Designing an antibody against a bacterial cofactor biosynthesis domain

The target is a bacterial protein annotated as containing a dinitrogenase iron-molybdenum cofactor biosynthesis domain. The binder is an antibody Fv, the paired heavy and light variable domains. All structures and binding outcomes here are computed predictions, not laboratory measurements.

Target sequence: MKIGLLCDALGYKLMGAENAGHVKIYTIEDGALHEEEVKRIGDTGKLDVLIGKTMSESVVNSVDADIYLLSGADWVIKALEGYVMGTENMKKYRR

Starting design: VH: QVQLQESGPGLVAPSQSLSITCTVSGFPLTIYIVNWVRQPPGKGLEWLGMIKLSGSANYNSALKSRLSISKDNSKSQVFLKMNSLHTDDTARYYCARLHEPDFAYWGQGTTVTVSS VL: DIVLTQSPASLSASVGETVTITCRASGNVSDYLAWYQQKQGKSPQLLVYYASSLADGVPSRFSGSGSGTQYSLKINSLQPDDFGSYYCQHLGNPITFGGGTKLEIK

Folding the sequences together gives this model.
Amino acid sequence: MKIGLLCDALGYKLMGAENAGHVKIYTIEDGALHEEEVKRIGDTGKLDVLIGKTMSESVVNSVDADIYLLSGADWVIKALEGYVMGTENMKKYRR
Amino acid sequence: QVQLQESGPGLVAPSQSLSITCTVSGFPLTIYIVNWVRQPPGKGLEWLGMIKLSGSANYNSALKSRLSISKDNSKSQVFLKMNSLHTDDTARYYCARLHEPDFAYWGQGTTVTVSS
Amino acid sequence: DIVLTQSPASLSASVGETVTITCRASGNVSDYLAWYQQKQGKSPQLLVYYASSLADGVPSRFSGSGSGTQYSLKINSLQPDDFGSYYCQHLGNPITFGGGTKLEIK
Repeated sequence: MKIGLLCDALGYKLMGAENAGHVKIYTIEDGALHEEEVKRIGDTGKLDVLIGKTMSESVVNSVDADIYLLSGADWVIKALEGYVMGTENMKKYRR
Repeated sequence: QVQLQESGPGLVAPSQSLSITCTVSGFPLTIYIVNWVRQPPGKGLEWLGMIKLSGSANYNSALKSRLSISKDNSKSQVFLKMNSLHTDDTARYYCARLHEPDFAYWGQGTTVTVSS
Repeated sequence: DIVLTQSPASLSASVGETVTITCRASGNVSDYLAWYQQKQGKSPQLLVYYASSLADGVPSRFSGSGSGTQYSLKINSLQPDDFGSYYCQHLGNPITFGGGTKLEIK
């Protein structure tokens, strides 16, 4: 399973679609986070989940993924923790 | 409560190996990267490396040939090993969680003296 | 790797004075520049993150500023508890630290 988070070039700041140039990608295998990488939007390959502060039609249409919004977190790692641990109230984006 | 605690040998002879354990609580090692940082007496902070989520590590390039960092997620422990010790390796050794910009969590550090 | 150059290396000041410590990066750090305070025998404590944001519990007399390759920490109205060492840090790959600034009472 691959979880992407809209981010800046270093992969720390969680961003909205209007400002994000990159995606931080975490790979889960055997129930554990296996690896992490930062790629440009458009170079991510298949994602199962995408998380951002906001979305745009172009980003939503570019992925076949479950999409969640989290406007209250400033940092990628906090959004990831919230998703994985179920400790954040994330809004699912309706297509 | 996020906590990190280092445990090390205190005194080690030159040419031997250093082993330090960082025990963490309040967060899972499956999500958070842990760093190793040292500080020689009266000197600045030097990043040694980090243990990634996958269990592979990144190292300070100047020290890479002598360093090994590993972890055991189920025991909440991160391990630092340094080979071929010199007296210049005398320092206070810290483990730290640093990869969310708005917080930094440091252990109290453990002093290692490399002396005959 | 980003090299951080702090200045001054040491600084003497009196209680009530305002001081500024600078950190110059060898390349653009995109505001991923933090400031730490370290007391003798203690672990580093985060003061400022993301160039200008105060960490929780840090008094407002501390402030960070700068962008790109040039950053500063300002301490207004120095208190006795502010004397110690200060480090800048880039949250990059690898993490790097400045050489430190020792702030001493005059």

The site spans a helical stretch from Ile77 to Met85, strands bearing Tyr26 and Leu33 to Glu35, and loops bearing Asp8, Leu10, Tyr12, Lys13, Asp74 and Trp75. Antibody residues are prefixed H: or L: and numbered sequentially along each chain; unprefixed residues are the target's.

1. The first variant puts phenylalanine in place of H:Ile33, which grazes Glu36, and glycine in place of H:Asp102, which packs against and hydrogen-bonds to Trp75. What is the expected effect on binding? It is likely impaired relative to the starting design. The phenylalanine rests on Glu36, but glycine lets go of Trp75 and H:Glu100 loses its salt bridge to Lys78. These polar losses may outweigh the added packing.

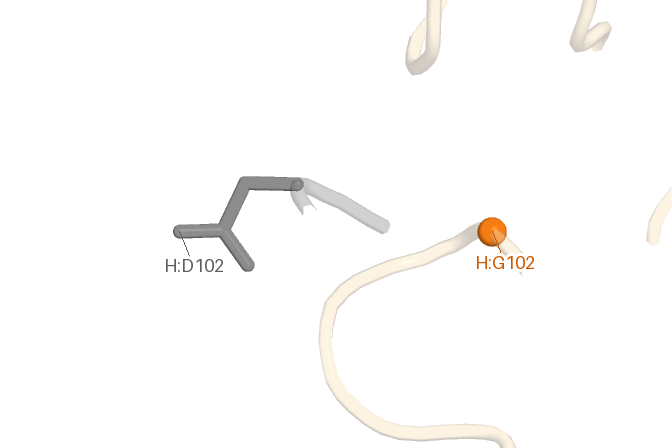
Glycine in place of H:Asp102, with no target residue near enough to draw; close-ups show old side chains gray, new ones orange and target residues blue. Each close-up shows one of several predicted models, with close polar atoms joined by dashes; some don't hold up in repeat predictions, and the text doesn't count them.

2. Leucine goes in place of H:Tyr32, which lies against Ile77 and Glu81 and hydrogen-bonds to the latter, and isoleucine in place of L:Tyr49, a framework residue touching Trp75. Is predicted binding stronger or weaker? Much weaker. Isoleucine still reaches Trp75, but leucine makes no lasting contact. Shorter than tyrosine and lacking a hydroxyl, it probably cannot hold the helix.

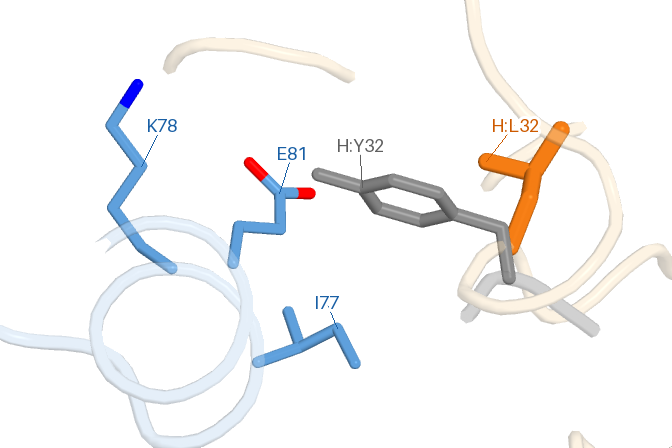
Leucine in place of H:Tyr32, with Ile77, Lys78 and Glu81.

3. Now take aspartate in place of H:Ile33, beside Glu36, and asparagine in place of H:His99, which hydrogen-bonds to Tyr12. How does this variant stack up? Far ahead in predicted binding, so both mutations carry forward. Asparagine settles against Ile77, and H:Glu100 gains packing on Trp75. The aspartate's charge should repel Glu36, so a snugger CDR-H3 loop is the more plausible explanation, though neither mutation is tested alone.

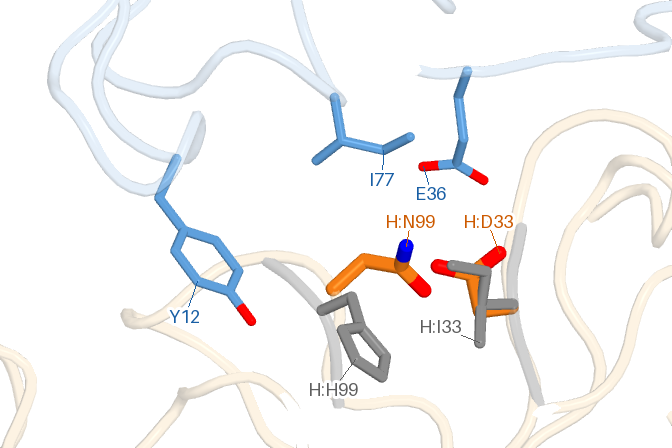
Asparagine in place of H:His99 and aspartate in place of H:Ile33, with Tyr12, Glu36 and Ile77.

4. This variant restores isoleucine in place of H:Asp33, near Glu36, and histidine in place of H:Asn99, on Ile77. It also has aspartate in place of L:Leu91, which packs on Tyr12 and bonds to it through the backbone. What should happen to binding? It is likely severely impaired, and no reliable complex emerges. Only L:Asp91 distinguishes this from the starting design, which does dock, suggesting that a carboxylate is poorly tolerated against Tyr12's ring.

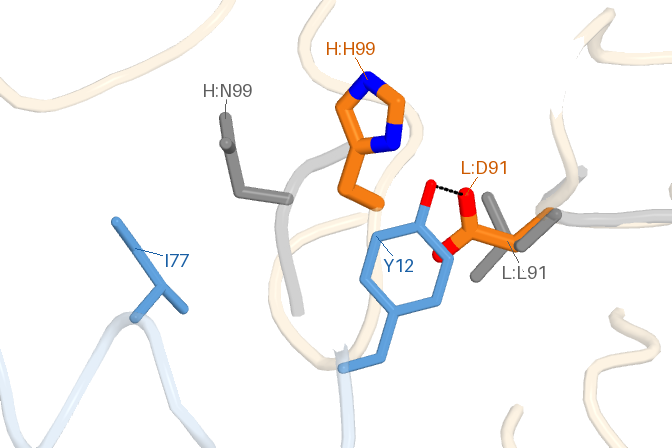
Aspartate in place of L:Leu91 and histidine in place of H:Asn99, with Tyr12 and Ile77.

5. Serine goes in place of H:Thr30, which brushes Leu33; proline in place of H:Ile31, which covers Glu81, Val84 and Met85; and glycine in place of H:Pro101, which sits against Tyr12 and Trp75. Stronger or weaker? Much weaker, the prediction says. Serine still brushes Leu33, the new proline meets Leu33 instead of the helix, and glycine only skims Trp75. Losing nonpolar packing in both places probably hurts.

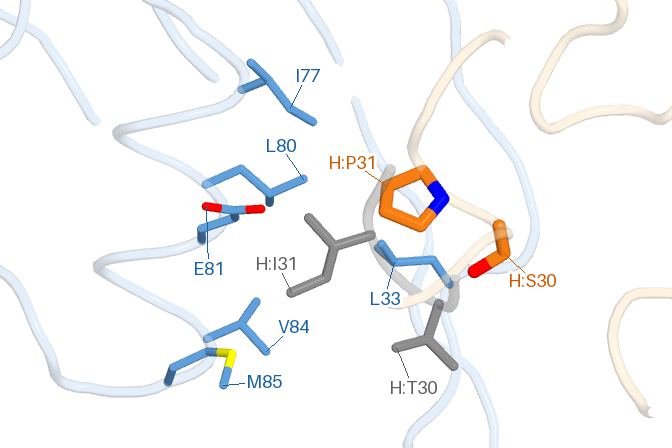
Proline in place of H:Ile31 and serine in place of H:Thr30, with Leu33, Glu81, Val84 and Met85.

6. Here histidine stands in place of H:Asn99, on Ile77, and arginine in place of L:Leu91, on Tyr12. Histidine also replaces L:Tyr32, which lies across Asp8, Leu10 and Tyr12 and hydrogen-bonds to Asp8 and the Lys13 backbone. Where does this variant rank? Far behind in predicted binding. L:His32 keeps the Asp8 bond but not the Lys13 one, and H:His99 hardly reaches Tyr12. Arginine retains only the backbone bond, and H:Pro101 leaves Tyr12, so that ring seems too poorly covered.

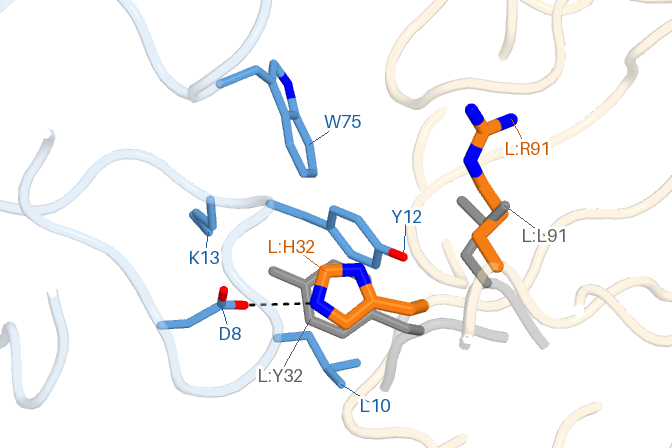
Histidine in place of L:Tyr32 and arginine in place of L:Leu91, with Asp8, Leu10, Tyr12 and Lys13.

7. Consider lysine in place of H:Asp33, near Glu36; isoleucine in place of H:Pro101, against Tyr12 and Trp75; and alanine in place of L:His90, which grazes Leu10. What outcome is expected? Binding is likely badly impaired. Lysine forms a salt bridge with Glu36 but approaches the like-charged Lys24, and alanine loses touch. Isoleucine keeps both aromatic partners, yet H:Asn99 leaves Ile77 and H:Asp102 loses its Trp75 bond, hinting at an altered loop.

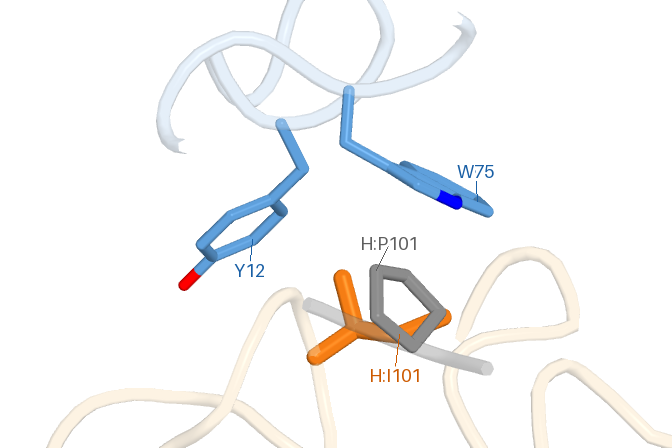
Isoleucine in place of H:Pro101, with Tyr12 and Trp75.

8. Isoleucine in place of H:Pro101 returns, with phenylalanine in place of H:Thr30, by Leu33, and isoleucine in place of H:Leu53, which rests on Tyr26, Leu33 and Glu36. Does modelled binding strengthen or weaken? It weakens greatly, although phenylalanine reaches Val84 and H:Ile53 spreads along the strands. H:Ile101 keeps its partners, but the same H:Asn99 and H:Asp102 contacts vanish. The repeat suggests that proline's rigid ring positions its neighbours.

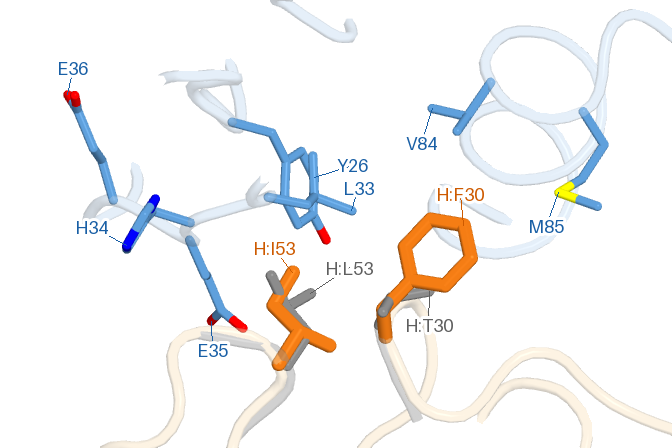
Isoleucine in place of H:Leu53 and phenylalanine in place of H:Thr30, with Tyr26, Leu33, His34, Glu35 and Val84.

9. Methionine goes in place of H:Tyr32, which hydrogen-bonds to Lys78 and Glu81; tyrosine in place of H:Pro101, against Tyr12 and Trp75; and isoleucine in place of L:Tyr32, on the Asp8 loop. How does this compare with the best design so far? Its predicted binding is far behind, with no dependable docking. Neither methionine nor isoleucine can supply a tyrosine's hydroxyl, and the new ring may crowd CDR-H3, but the causes cannot be separated.

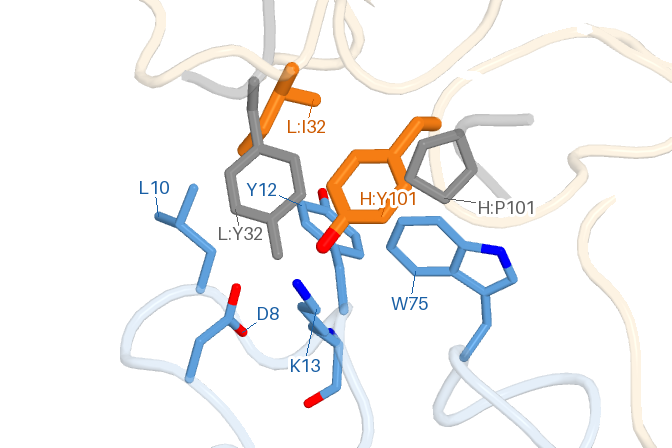
Isoleucine in place of L:Tyr32 and tyrosine in place of H:Pro101, with Asp8, Leu10, Tyr12 and Trp75.

10. Take lysine in place of H:Phe103, glycine in place of L:Ser30 and leucine in place of L:Ile95. None of the old residues touches the target consistently. What is the expected result? Binding is likely improved, and all three mutations are kept. The new residues also stay off the target, while H:Leu53 gains Glu35 and H:Asp33 no longer sits near Glu36. The loops may shift subtly, but the contacts offer no clear explanation.

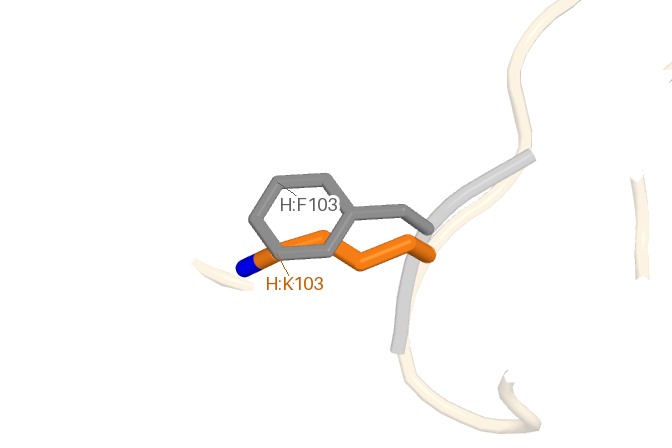
Lysine in place of H:Phe103, with no target residue near enough to draw.

11. Threonine goes in place of H:Leu53, which lies on Tyr26, Leu33 and Glu35; arginine in place of H:Pro101, against Tyr12 and Trp75; and aspartate in place of L:Tyr49, also on Trp75. Is predicted binding stronger or weaker? Much weaker, and the antibody finds no convincing placement. Putting polar or charged groups against these largely nonpolar surfaces is a plausible cause.

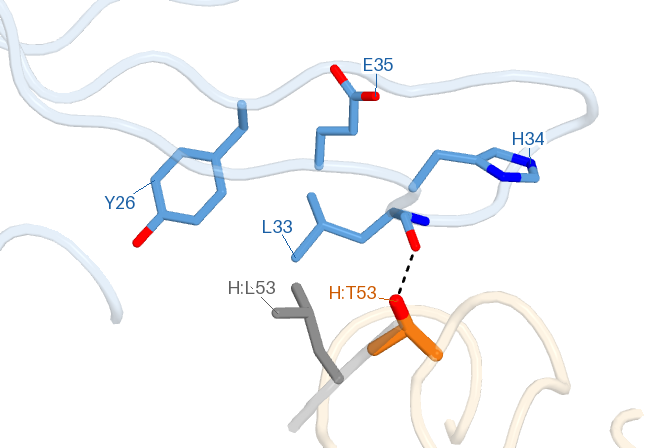
Threonine in place of H:Leu53, with Tyr26, Leu33, His34 and Glu35.

12. This variant has lysine in place of H:Ile31, which covers Glu81, Val84 and Met85, and asparagine in place of L:Tyr49, on Trp75. How does it stack up? Far behind in the prediction, which yields no trustworthy complex. Lysine might seem a partner for Glu81, but its charge probably suits Val84 and Met85 poorly, and asparagine offers Trp75 little surface.

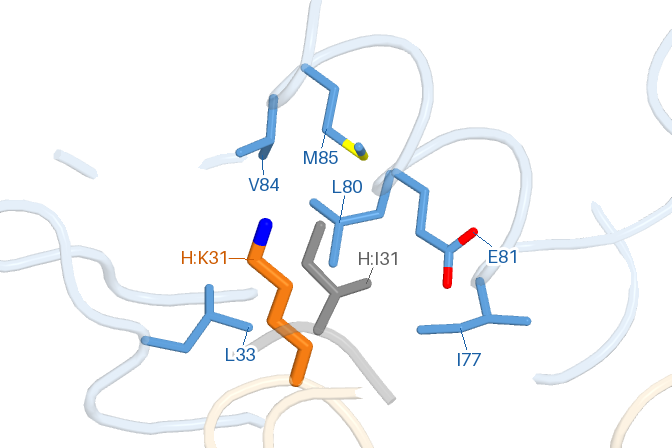
Lysine in place of H:Ile31, with Glu81, Val84 and Met85.

13. Try lysine in place of H:Tyr32, on Ile77 and Glu81; phenylalanine in place of H:Asn99, on Ile77; and tryptophan in place of L:Tyr50, which skims Lys13. What should binding do? It is likely severely impaired, and the docking is too uncertain to read contacts from. Losing the tyrosine's fit to the helix could be responsible, as could the added bulk elsewhere.

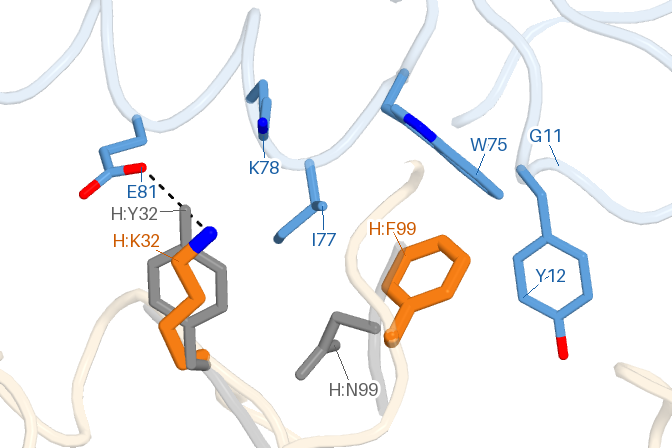
Lysine in place of H:Tyr32 and phenylalanine in place of H:Asn99, with Tyr12, Trp75, Ile77 and Glu81.

14. Leucine goes in place of H:Ile31, on Glu81, Val84 and Met85, and glycine in place of H:Glu100, which lies along Trp75, Ile77 and Lys78. Which word fits the predicted binding, stronger or weaker? Weaker, by a wide margin. Leucine misses Val84, and glycine only grazes Ile77. New light-chain hydrogen bonds to Lys13 apparently cannot make up for the lost packing.

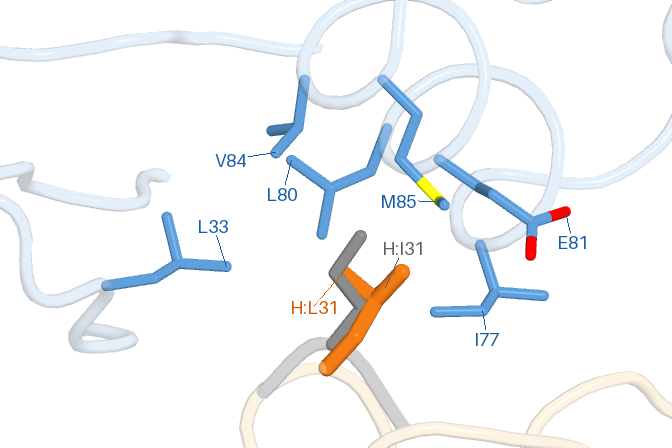
Leucine in place of H:Ile31, with Glu81, Val84 and Met85.

15. Asparagine stands in place of both H:Ser54, which touches His34, and H:Pro101, against Tyr12 and Trp75. Where does this variant land? Far behind the best design so far in modelled binding. The His34 contact survives, but H:Asn101 holds Trp75 without Tyr12. Giving up proline's compact, rigid ring is the likelier cause, though it is not isolated.

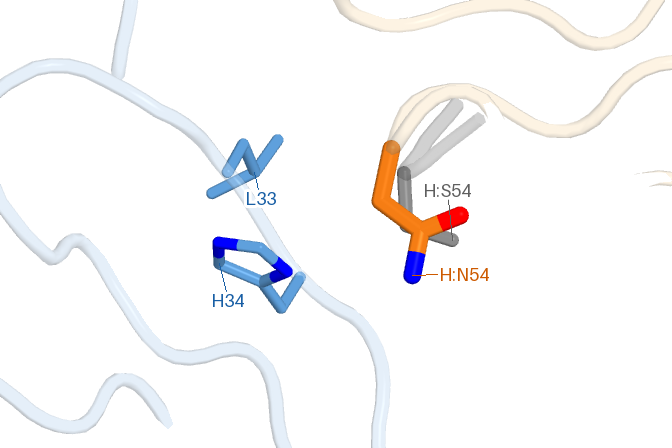
Asparagine in place of H:Ser54, with Leu33 and His34.

16. Aspartate goes in place of H:Ile31, on Glu81, Val84 and Met85, and phenylalanine in place of both L:Tyr32, hydrogen-bonded to Asp8, and L:Tyr49, on Trp75. What is the expected outcome? Binding is likely greatly impaired. Aspartate loses the helix packing and brings its charge near Glu81. L:Phe32 packs as before but cannot bond to Asp8, and L:Phe49 scarcely meets Trp75. Repulsion and the missing hydroxyls may all contribute.

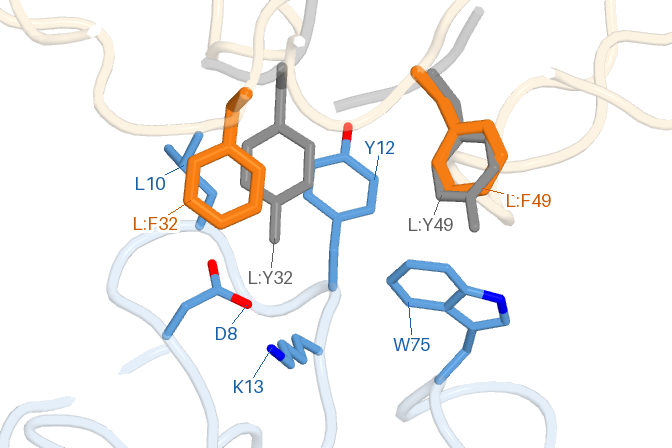
Phenylalanine in place of L:Tyr32 and L:Tyr49, with Asp8, Leu10, Tyr12 and Trp75.

The best design overall is variant 10, carrying H:Asp33, H:Asn99, H:Lys103, L:Gly30 and L:Leu95. Its interface is confidently modelled, and its predicted binding is far better than the starting design's.

Final design: VH: QVQLQESGPGLVAPSQSLSITCTVSGFPLTIYDVNWVRQPPGKGLEWLGMIKLSGSANYNSALKSRLSISKDNSKSQVFLKMNSLHTDDTARYYCARLNEPDKAYWGQGTTVTVSS VL: DIVLTQSPASLSASVGETVTITCRASGNVGDYLAWYQQKQGKSPQLLVYYASSLADGVPSRFSGSGSGTQYSLKINSLQPDDFGSYYCQHLGNPLTFGGGTKLEIK

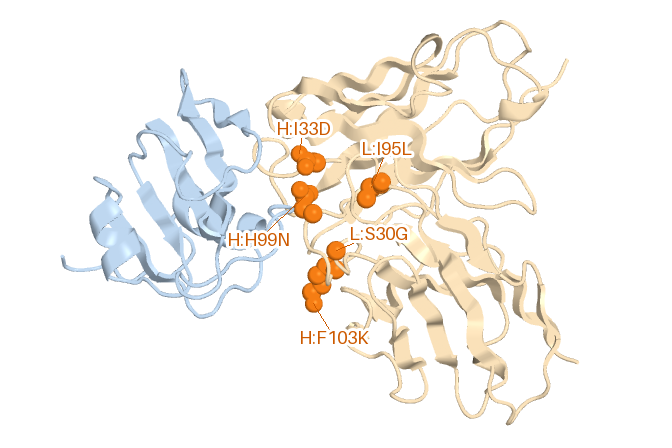
The final complex, with the target pale blue, the binder pale orange and side chains that differ from the start as orange spheres.

What does this target want? Because mutations come in groups, the lessons are inferences. On the helix, the predictions favor nonpolar H:Ile31 against Val84 and Met85, and the ring and hydroxyl of H:Tyr32 at Ile77 and Glu81. On the strands, they favor nonpolar H:Leu53 over Tyr26 and Leu33.

Around Tyr12, Trp75 and Ile77, they favor a closely fitted CDR-H3: small, polar H:Asn99, long H:Glu100, rigid H:Pro101 and hydrogen-bonding H:Asp102. The light chain completes the fit with L:Tyr32 bonded to Asp8, nonpolar L:Leu91 on Tyr12 and aromatic L:Tyr49 on Trp75.

The predictions argue against charge at H:31 or L:91, trimming CDR-H3 contacts to glycine, and replacing the proline or these tyrosines, even with similar residues. They also suggest that a new salt bridge or extra packing at the edge is a poor trade for disturbing these contacts.